# Editing a minibinder against a Streptomyces tail assembly chaperone

The starting design is a helical minibinder of 90 residues, set against a tail assembly chaperone from Streptomyces (possibly one domain of it). All structures and binding effects described here are computed, and none has been measured.

Target: MAEALRDGRGGILGLVRLLSEYGEAVEADLRETYGVRLGDLFARDAGGRPLLTWRELSSYVRQLPARARTRLAMGETDGVWGLQEHLQALTIDELRVANWQRANEGVKQSKQTKPPAPLTRPGVGRGRDKNSPERIAKRKAALERAADRRRAIAAGEIT

Starting design: SKNEKFIDKFYDKLDDAVDIVDSDLSEDDKYKKLSEIVESIIDEAKKEGLPTITSEFLELRARMVKNGLSKEVNAGQFLYFIASEILKFQ

Predicted complex (target, then binder):
């Protein structure tokens, strides 16, 4: 969102570009999130003032939630998953590895099936062995440390 | 590009125009201000020998000068059309 709006120096060009490319998504998000219609930009009240100003539109668009249609249509998926979704993906990954280990129990290493790949996550890059069980464990440990810290902050135990 | 560098000069004027369009000025006053921006673009594009920009904004001017502002074409839409023309040149 902010990156798309920064392509125009004054912001109006970014807004107009956004409306031309993603107008239907913007319309749905404005109605759902703010209760305004995009057409209000061109409508007037009894005193002749716009029902929706360009400044208000800019603010509303910049503050759309992470799962807004406009953000998803633009490919902005980094904020779509929270901690709970990441922990659930790790749990599924562990279950799949455990099932694979059970299926290959007592099987000669040269005859074992291929280990399962982890679930694809928003923002996960590509690379050799990124989906290895070792890398899954590393990411799991990092997320569990972050989850432990968040729980401590919520309980008032640390800042 | 030459077109991009030329158009960059008008970004601040477009932002000023947003404030004008959002204001409580009369629609006639808003129209006059937006028309001044279009005239400035045409005049400067001619001076810099940019025929594509000149032609596009001459066409926009012709559409707006003949009809003026109306219930169907207000200052907000005029601003939208100006910005849309500018976006063609990135």
């Amino acid at each position: 969102m902010a990156e798309a709006l920064r392509d125009g120096r004054g912001g109006i060009l970014g807004l107009v570009r956004l409306l031309s490319e993603y107008g239907e998504a913007v319309e749905a998000d404005l109605r759902e999130t703010y209760g305004v219609r995009l057409g209000d930009l061109f409508a007037r009240d009894a005193g002749g003032r716009p029902l929706l100003t360009w400044r208000e539109l800019s603010s509303y668009v910049r503050q759309l939630p992470a799962r807004a249609r406009t953000r998803l249509a633009m490919g902005e998926t980094d904020g779509v998953w929270g901690l709970q979704e990441h922990l659930q993906a790790l749990t599924i990954d562990e279950l799949r590895v455990a099932n694979w280990q059970r299926a290959n129990e007592g099987v000669k290493q040269s005859k074992q099936t291929k280990p399962p790949a982890p679930l694809t996550r928003p923002g996960v890059g590509r690379g050799r062995d990124k989906n290895s069980p070792e890398r899954i464990a590393k990411r799991k440990a990092a997320l569990e440390r972050a989850a432990d810290r968040r729980r401590a902050i919520a309980a008032g135990e640390i800042t | 590009s030459k077109n991009e560098k030329f158009i960059d000069k008008f970004y601040d004027k477009l932002d000023d125009a947003v404030d004008i369009v959002d204001s409580d000025l009369s629609e006639d006053d808003k129209y006059k201000k937006l028309s001044e921006i279009v005239e400035s673009i045409i005049d400067e594009a001619k001076k810099e020998g940019l025929p594509t920009i000149t032609s596009e904004f001459l066409e926009l001017r012709a559409r707006m000068v003949k009809n003026g502002l109306s219930k169907e074409v207000n200052a907000g839409q005029f601003l939208y059309f100006i910005a849309s023309e500018i976006l063609k040149f990135q």

The binder's helices 1 and 4 lay mostly hydrophobic side chains over the target's Ile12, Leu13, Val16, Phe42 and Trp54. Around this patch, the binder's Asp15, Asp22 and Asn74 hydrogen-bond to target backbone, while its Asp19 and Glu27 form salt bridges with the target's Arg55 and Arg44, respectively.

Each mutant is built on and compared with the template, meaning the best design so far. Edits always refer to the binder.

## Mutant 1

What does Q77R + Y80M do in helix 4?

Prediction: The mutant scores about level with the template, which stays. Arg77 rests against the target's Phe42, as glutamine did. Flexible Met80 keeps tyrosine's contact with the target's Trp54 but trades Val16 for Phe42, so the contacts shift without an evident gain.

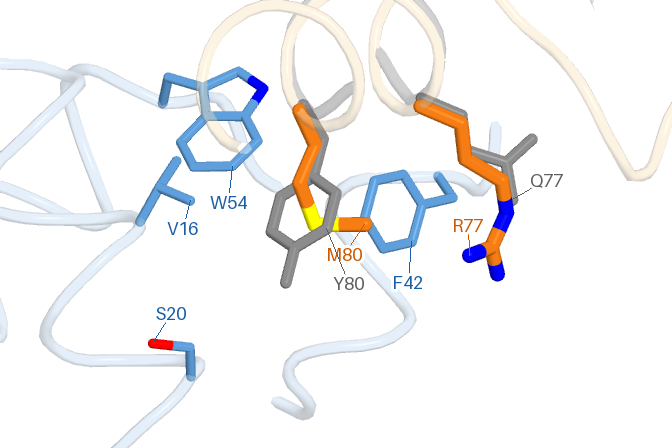
Q77R + Y80M near the target's Val16, Phe42 and Trp54, with old side chains gray, new ones orange and target residues blue. Here and below, any dashes link polar atoms that lie close in one sampled model; the description keeps to bonds found in a majority of the models.

## Mutant 2

How does D15W + E27D fare in helices 1 and 2?

Prediction: It scores far below the template, with no reliable placement on the target. Asp15 hydrogen-bonds to the backbone of the target's Gly10, where tryptophan may be too bulky. Shortening Glu27 could also strain its salt bridge to the target's Arg44. Either edit could be responsible.

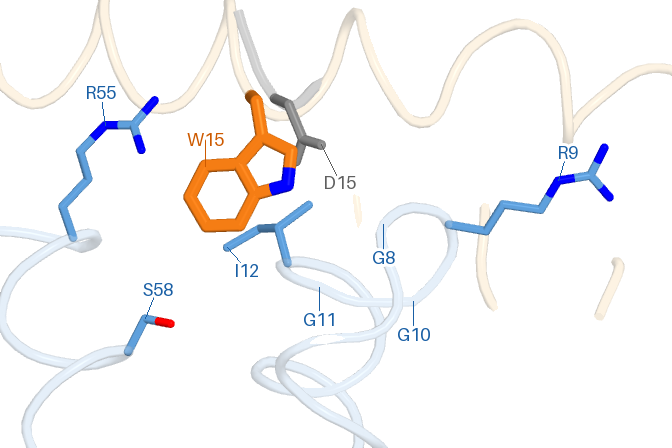
D15W beside the target's Gly10, Ile12 and Arg55.

## Mutant 3

What follows from V21F + N74F, in helix 1 and the loop before helix 4?

Prediction: The score falls far below the template's, and the binding position becomes uncertain. Val21 only grazes the target's Pro50 and Trp54. Asn74 hydrogen-bonds to the backbone of the target's Phe42, which a phenylalanine side chain cannot do, though the edits' effects are not separated.

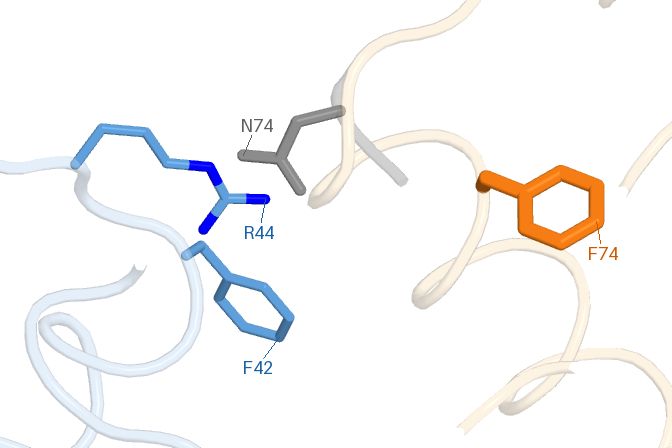
N74F, overlaid on the template's pose, near the target's Phe42 and Arg44.

## Mutant 4

What is the effect of V21I + D22N in helix 1?

Prediction: This pair scores far below the template and has no dependable pose. Asp22 lies against the target's Thr53 and Trp54 and hydrogen-bonds to the backbone of Trp54 and Arg55. Asparagine is similar in size but neutral, and may accept those bonds less well. The larger Ile21 could also contribute.

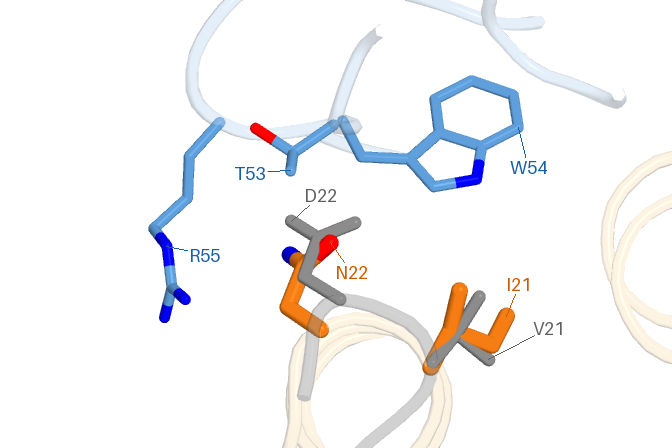
V21I + D22N, overlaid on the template's pose, by the target's Thr53, Trp54 and Arg55.

## Mutant 5

How does the design respond to V21W + Y80W, in helices 1 and 4?

Prediction: It scores far below the template, and its docking is unresolved. Tyr80 sits against the target's Val16 and Trp54, and Val21 is at the fringe of that same Trp54. Tryptophan at either site, or both, may overcrowd the area.

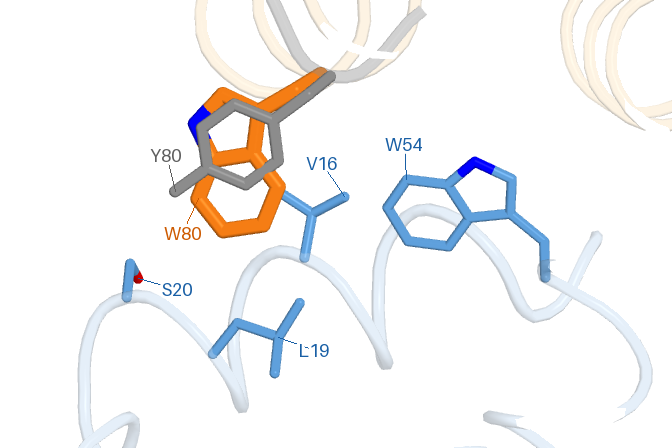
Y80W, overlaid on the template's pose, near the target's Val16, Ser20 and Trp54.

## Mutant 6

What does V18L + G76V bring to helices 1 and 4?

Prediction: A score far below the template's, with no trustworthy pose. Val18 nestles against the target's Ile12 and Trp54, while Gly76 skims its Phe42, Arg44 and Trp54. Both edits add nonpolar bulk, and either might hold the surfaces apart.

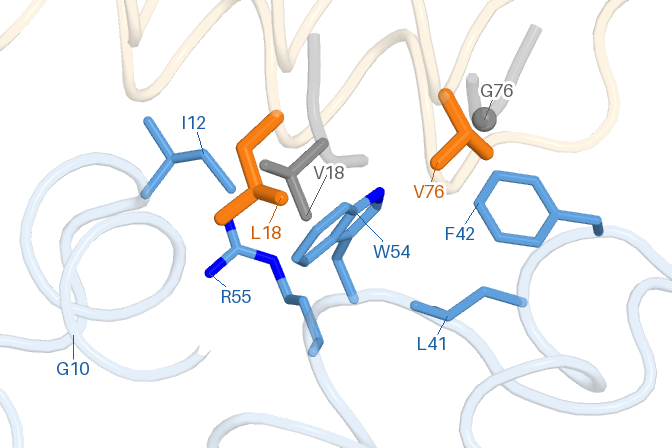
V18L + G76V among the target's Ile12, Leu41, Phe42 and Trp54.

## Mutant 7

What happens with D15F alone, in helix 1?

Prediction: The mutant scores far below the template and cannot be placed with confidence. Phenylalanine gives up aspartate's hydrogen bond to the target's Gly10 backbone and brings a large ring to that loop. As with D15W, this suggests that a small polar side chain fits better.

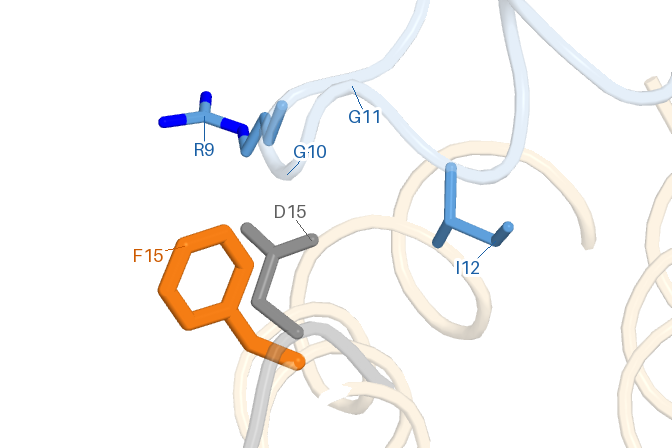
D15F, overlaid on the template's pose, along the target's Arg9, Gly10, Gly11 and Ile12.

## Mutant 8

How does L14K fare in helix 1?

Prediction: Lysine scores far below the template's leucine, leaving the pose in doubt. Leu14 touches the target's Ile12 and Leu13. A charge among these nonpolar side chains would probably lose contact with water and gain no partner in return.

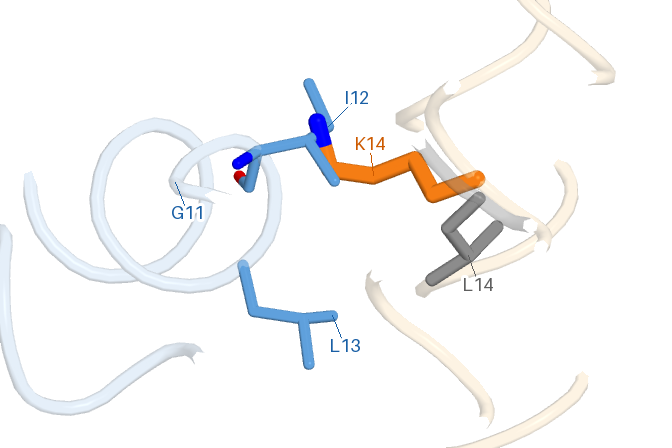
L14K, overlaid on the template's pose, next to the target's Ile12 and Leu13.

## Mutant 9

What does N74W do in the loop before helix 4?

Prediction: On its own, this edit scores far below the template, with no settled pose. Asparagine's compact amide bonds to the target's Phe42 backbone, and the much larger tryptophan probably cannot reproduce that geometry. The same reasoning fits N74F.

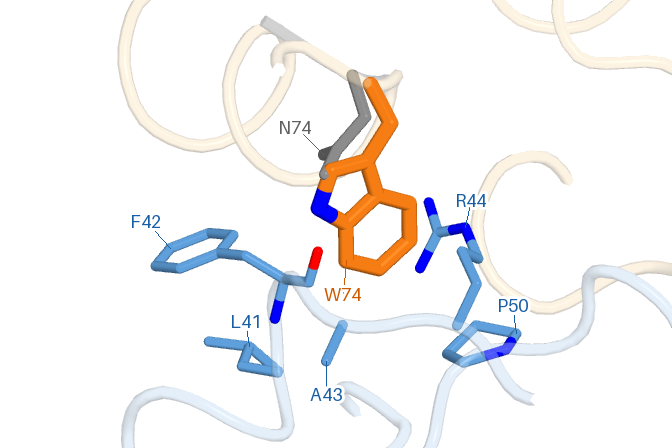
N74W, overlaid on the template's pose, near the target's Phe42, Ala43 and Arg44.

## Mutant 10

What comes of D15F + D19N in helix 1?

Prediction: The pair scores far below the template, and its placement is unreliable. Besides losing Asp15's bond to the target's Gly10, it removes the charge that pairs Asp19 with the target's Arg55. D15F alone already causes a large drop, so the cost of D19N remains unknown.

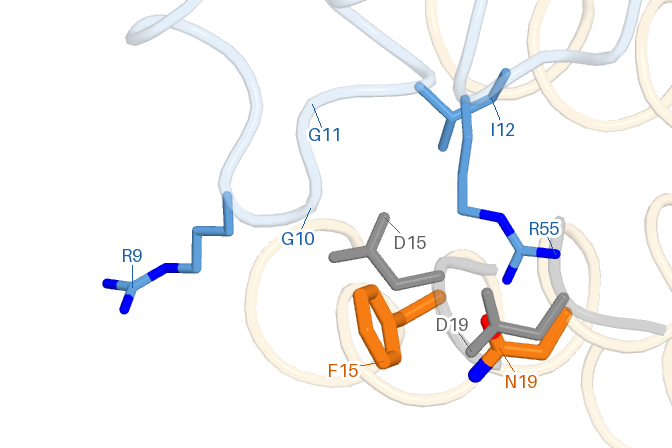
D15F + D19N, overlaid on the template's pose, by the target's Gly10, Ile12 and Arg55.

## Mutant 11

What is the effect of D22K at the end of helix 1?

Prediction: The charge reversal scores far below the template and yields no convincing pose. Lysine cannot accept the hydrogen bonds that Asp22 makes with the target's Trp54 and Arg55 backbone, and it brings positive charge near Arg55. Together with D22N, this points to a need for the carboxylate.

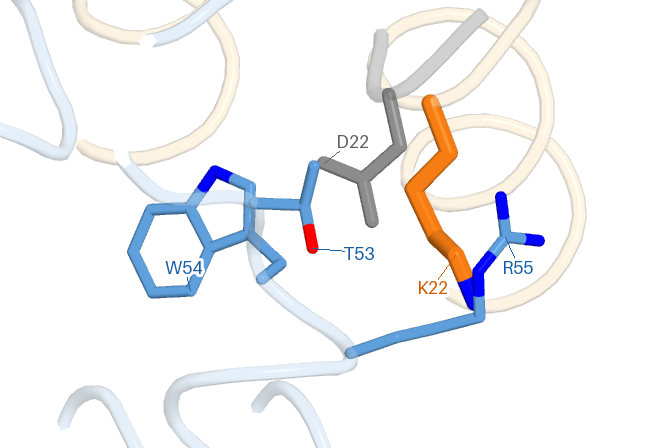
D22K, overlaid on the template's pose, facing the target's Thr53, Trp54 and Arg55.

## Mutant 12

How does D15H + N74R fare, in helix 1 and the loop before helix 4?

Prediction: It scores far below the template, with an uncertain pose. Both edits replace short side chains that bond to target backbone, at Gly10 and Phe42 respectively. Histidine and arginine can form hydrogen bonds too, so size and geometry may matter, though neither edit is tested alone.

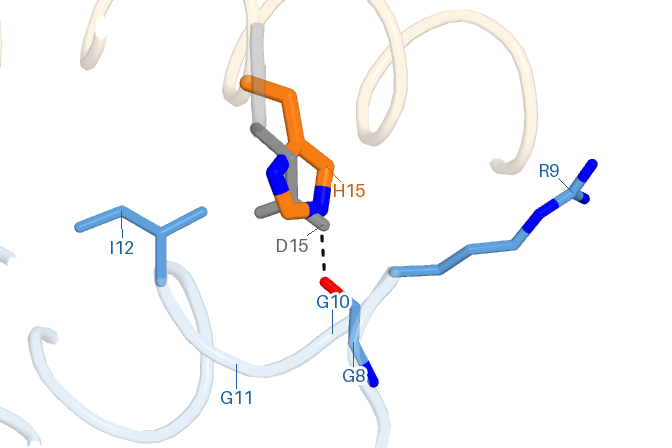
D15H near the target's Arg9, Gly10 and Ile12.

## Mutant 13

What does Q77K do in helix 4?

Prediction: This mutant scores above the template and replaces it, carrying Q77K forward. Like glutamine, Lys77 lies against the target's Phe42. Lysine's long carbon chain and charged tip can suit an aromatic ring, but the unchanged contact does not explain the gain. Arginine brought no gain here when paired with Y80M.

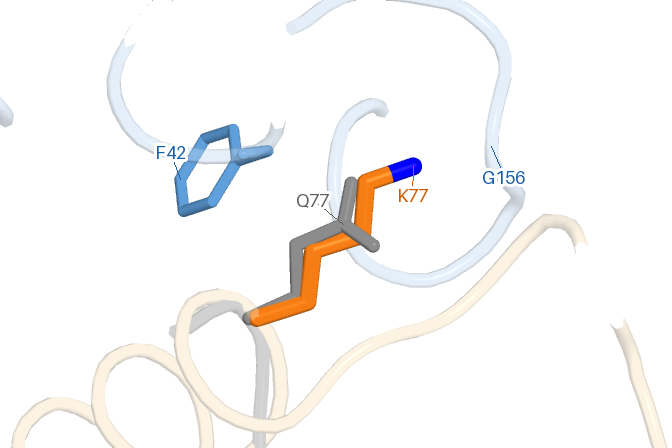
Q77K near the target's Phe42 and Gly156, with the old binder overlaid on the new pose.

## Mutant 14

What follows from G76S + Y80F in helix 4?

Prediction: The pair scores above the template, and both edits join Q77K in the new one. Where glycine made only glancing contact, Ser76 meets the target's Phe42 and hydrogen-bonds to its Leu41 backbone and to Arg44. Unlike the valine tried earlier, serine offers a hydroxyl with little bulk.

Phe80 keeps the contacts that Tyr80 had in the Q77K template, with the target's Val16, Phe42 and Trp54, and shedding the hydroxyl may suit these nonpolar neighbors. Elsewhere, the binder's Leu14 loses touch with the target's Leu13. The credit cannot be divided between the edits.

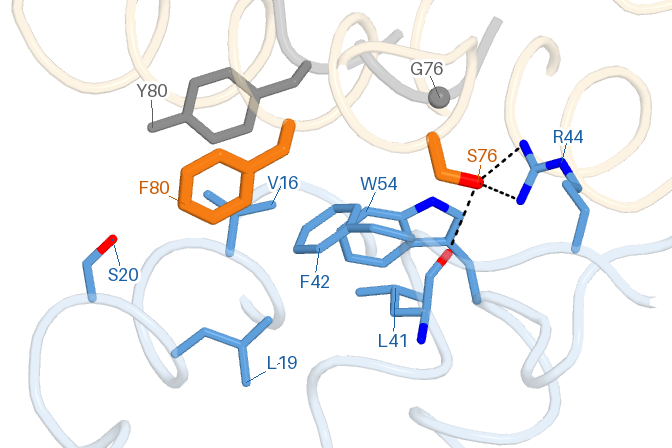
G76S + Y80F among the target's Val16, Leu41, Phe42, Arg44 and Trp54.

## Mutant 15

How does V18A + F78W fare in helices 1 and 4?

Prediction: It scores roughly even with the template and is not adopted. Ala18 keeps valine's contact with the target's Ile12 but loses Trp54 and Arg55, and neither side chain at 78 steadily touches the target.

Elsewhere, the binder's Leu14 regains the target's Leu13, and its Phe80 and Phe81 reach the target's Ile153 and Ala154. The binder's Asp24 leaves the target's Arg49, and Ser76 loses its bond to Arg44. These gains and losses may cancel.

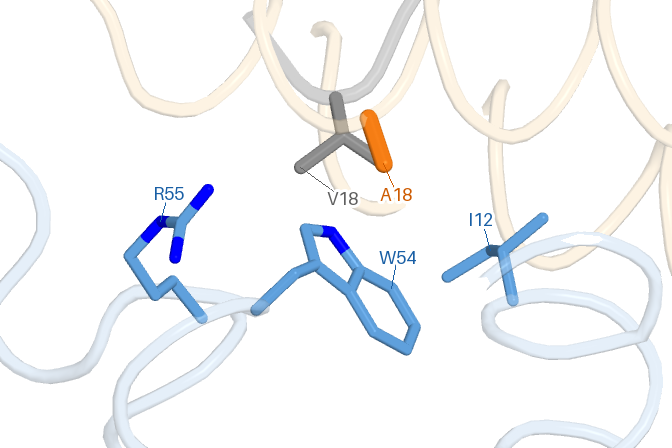
V18A beside the target's Ile12, Trp54 and Arg55.

## Mutant 16

What does A62S + L69K do in helix 3 and the following loop?

Prediction: The score is essentially unchanged, and the template stays. Neither position has a lasting contact with the target before or after, which probably explains why added polarity matters so little.

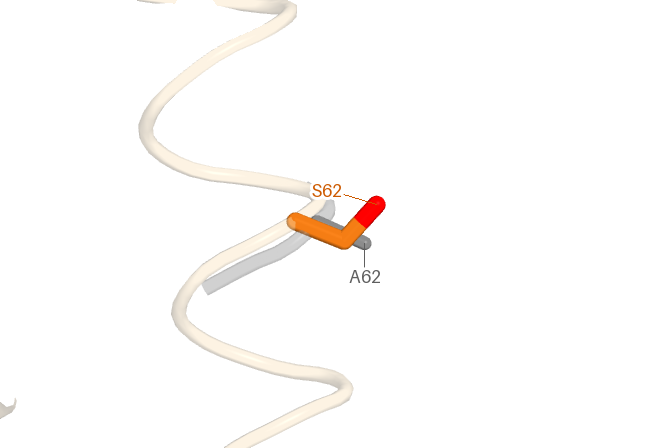
A62S, with no target residue close enough to be drawn.

## Mutant 17

What comes of K46E + V73S, in helix 2 and the loop before helix 4?

Prediction: The mutant scores on a par with the template, so neither edit is kept. Position 46 stays clear of the target. Val73 had no steady contact, whereas Ser73 hydrogen-bonds through its backbone to the target's Arg44. Around that arginine, the binder's Glu27 adds close contact and its like-charged Lys30 is no longer near, but Ser76 loses its bond. The rearrangement seems to bring no net benefit.

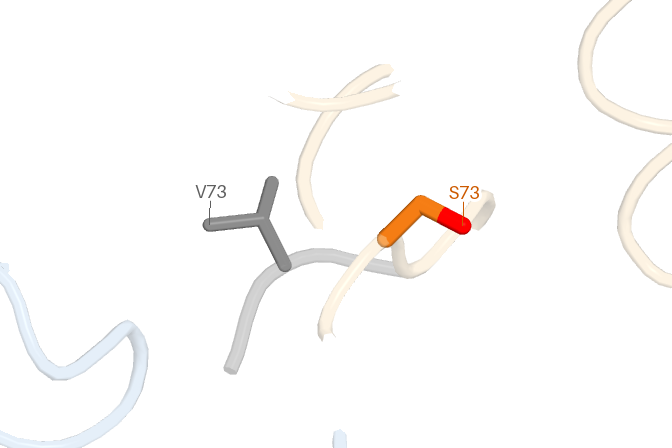
V73S, with the old binder overlaid on the new pose and no target residue close enough to be drawn.

## What the target wants from a binder

The best design overall is mutant 14, carrying G76S + Q77K + Y80F. It scores far above the starting design, and its interface is predicted with confidence.

Final design: SKNEKFIDKFYDKLDDAVDIVDSDLSEDDKYKKLSEIVESIIDEAKKEGLPTITSEFLELRARMVKNGLSKEVNASKFLFFIASEILKFQ

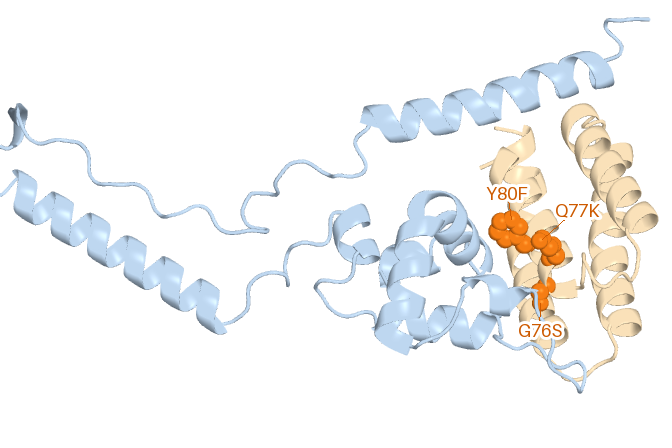
The final complex, with the target pale blue, the binder pale orange and the side chains that differ from the start as orange spheres.

The predictions favor a hydrophobic center. The binder's Leu14, Val18, Leu79, Phe80, Ala83, Ile86 and Leu87 cover the target's Ile12, Leu13, Val16, Phe42 and Trp54. Beside Phe42, they favor lysine at binder position 77, and a small hydroxyl side chain at 76 combined with phenylalanine at 80.

At the rim, they favor short polar side chains that bond to target backbone: the binder's Asp15 to Ile12 (Gly10 at the start), Asp22 to Trp54 and Arg55, and Asn74 to Phe42. The binder's acidic Asp19 and Glu27 retain their salt bridges with the target's Arg55 and Arg44, though neither is tested alone.

The clearest things to avoid, according to the predictions, are lysine at binder position 14 or 22 and a large ring at 15 or 74. Enlarging Val18 or Val21, or placing valine at 76 or tryptophan at 80, also looks risky, but that evidence comes only from paired edits.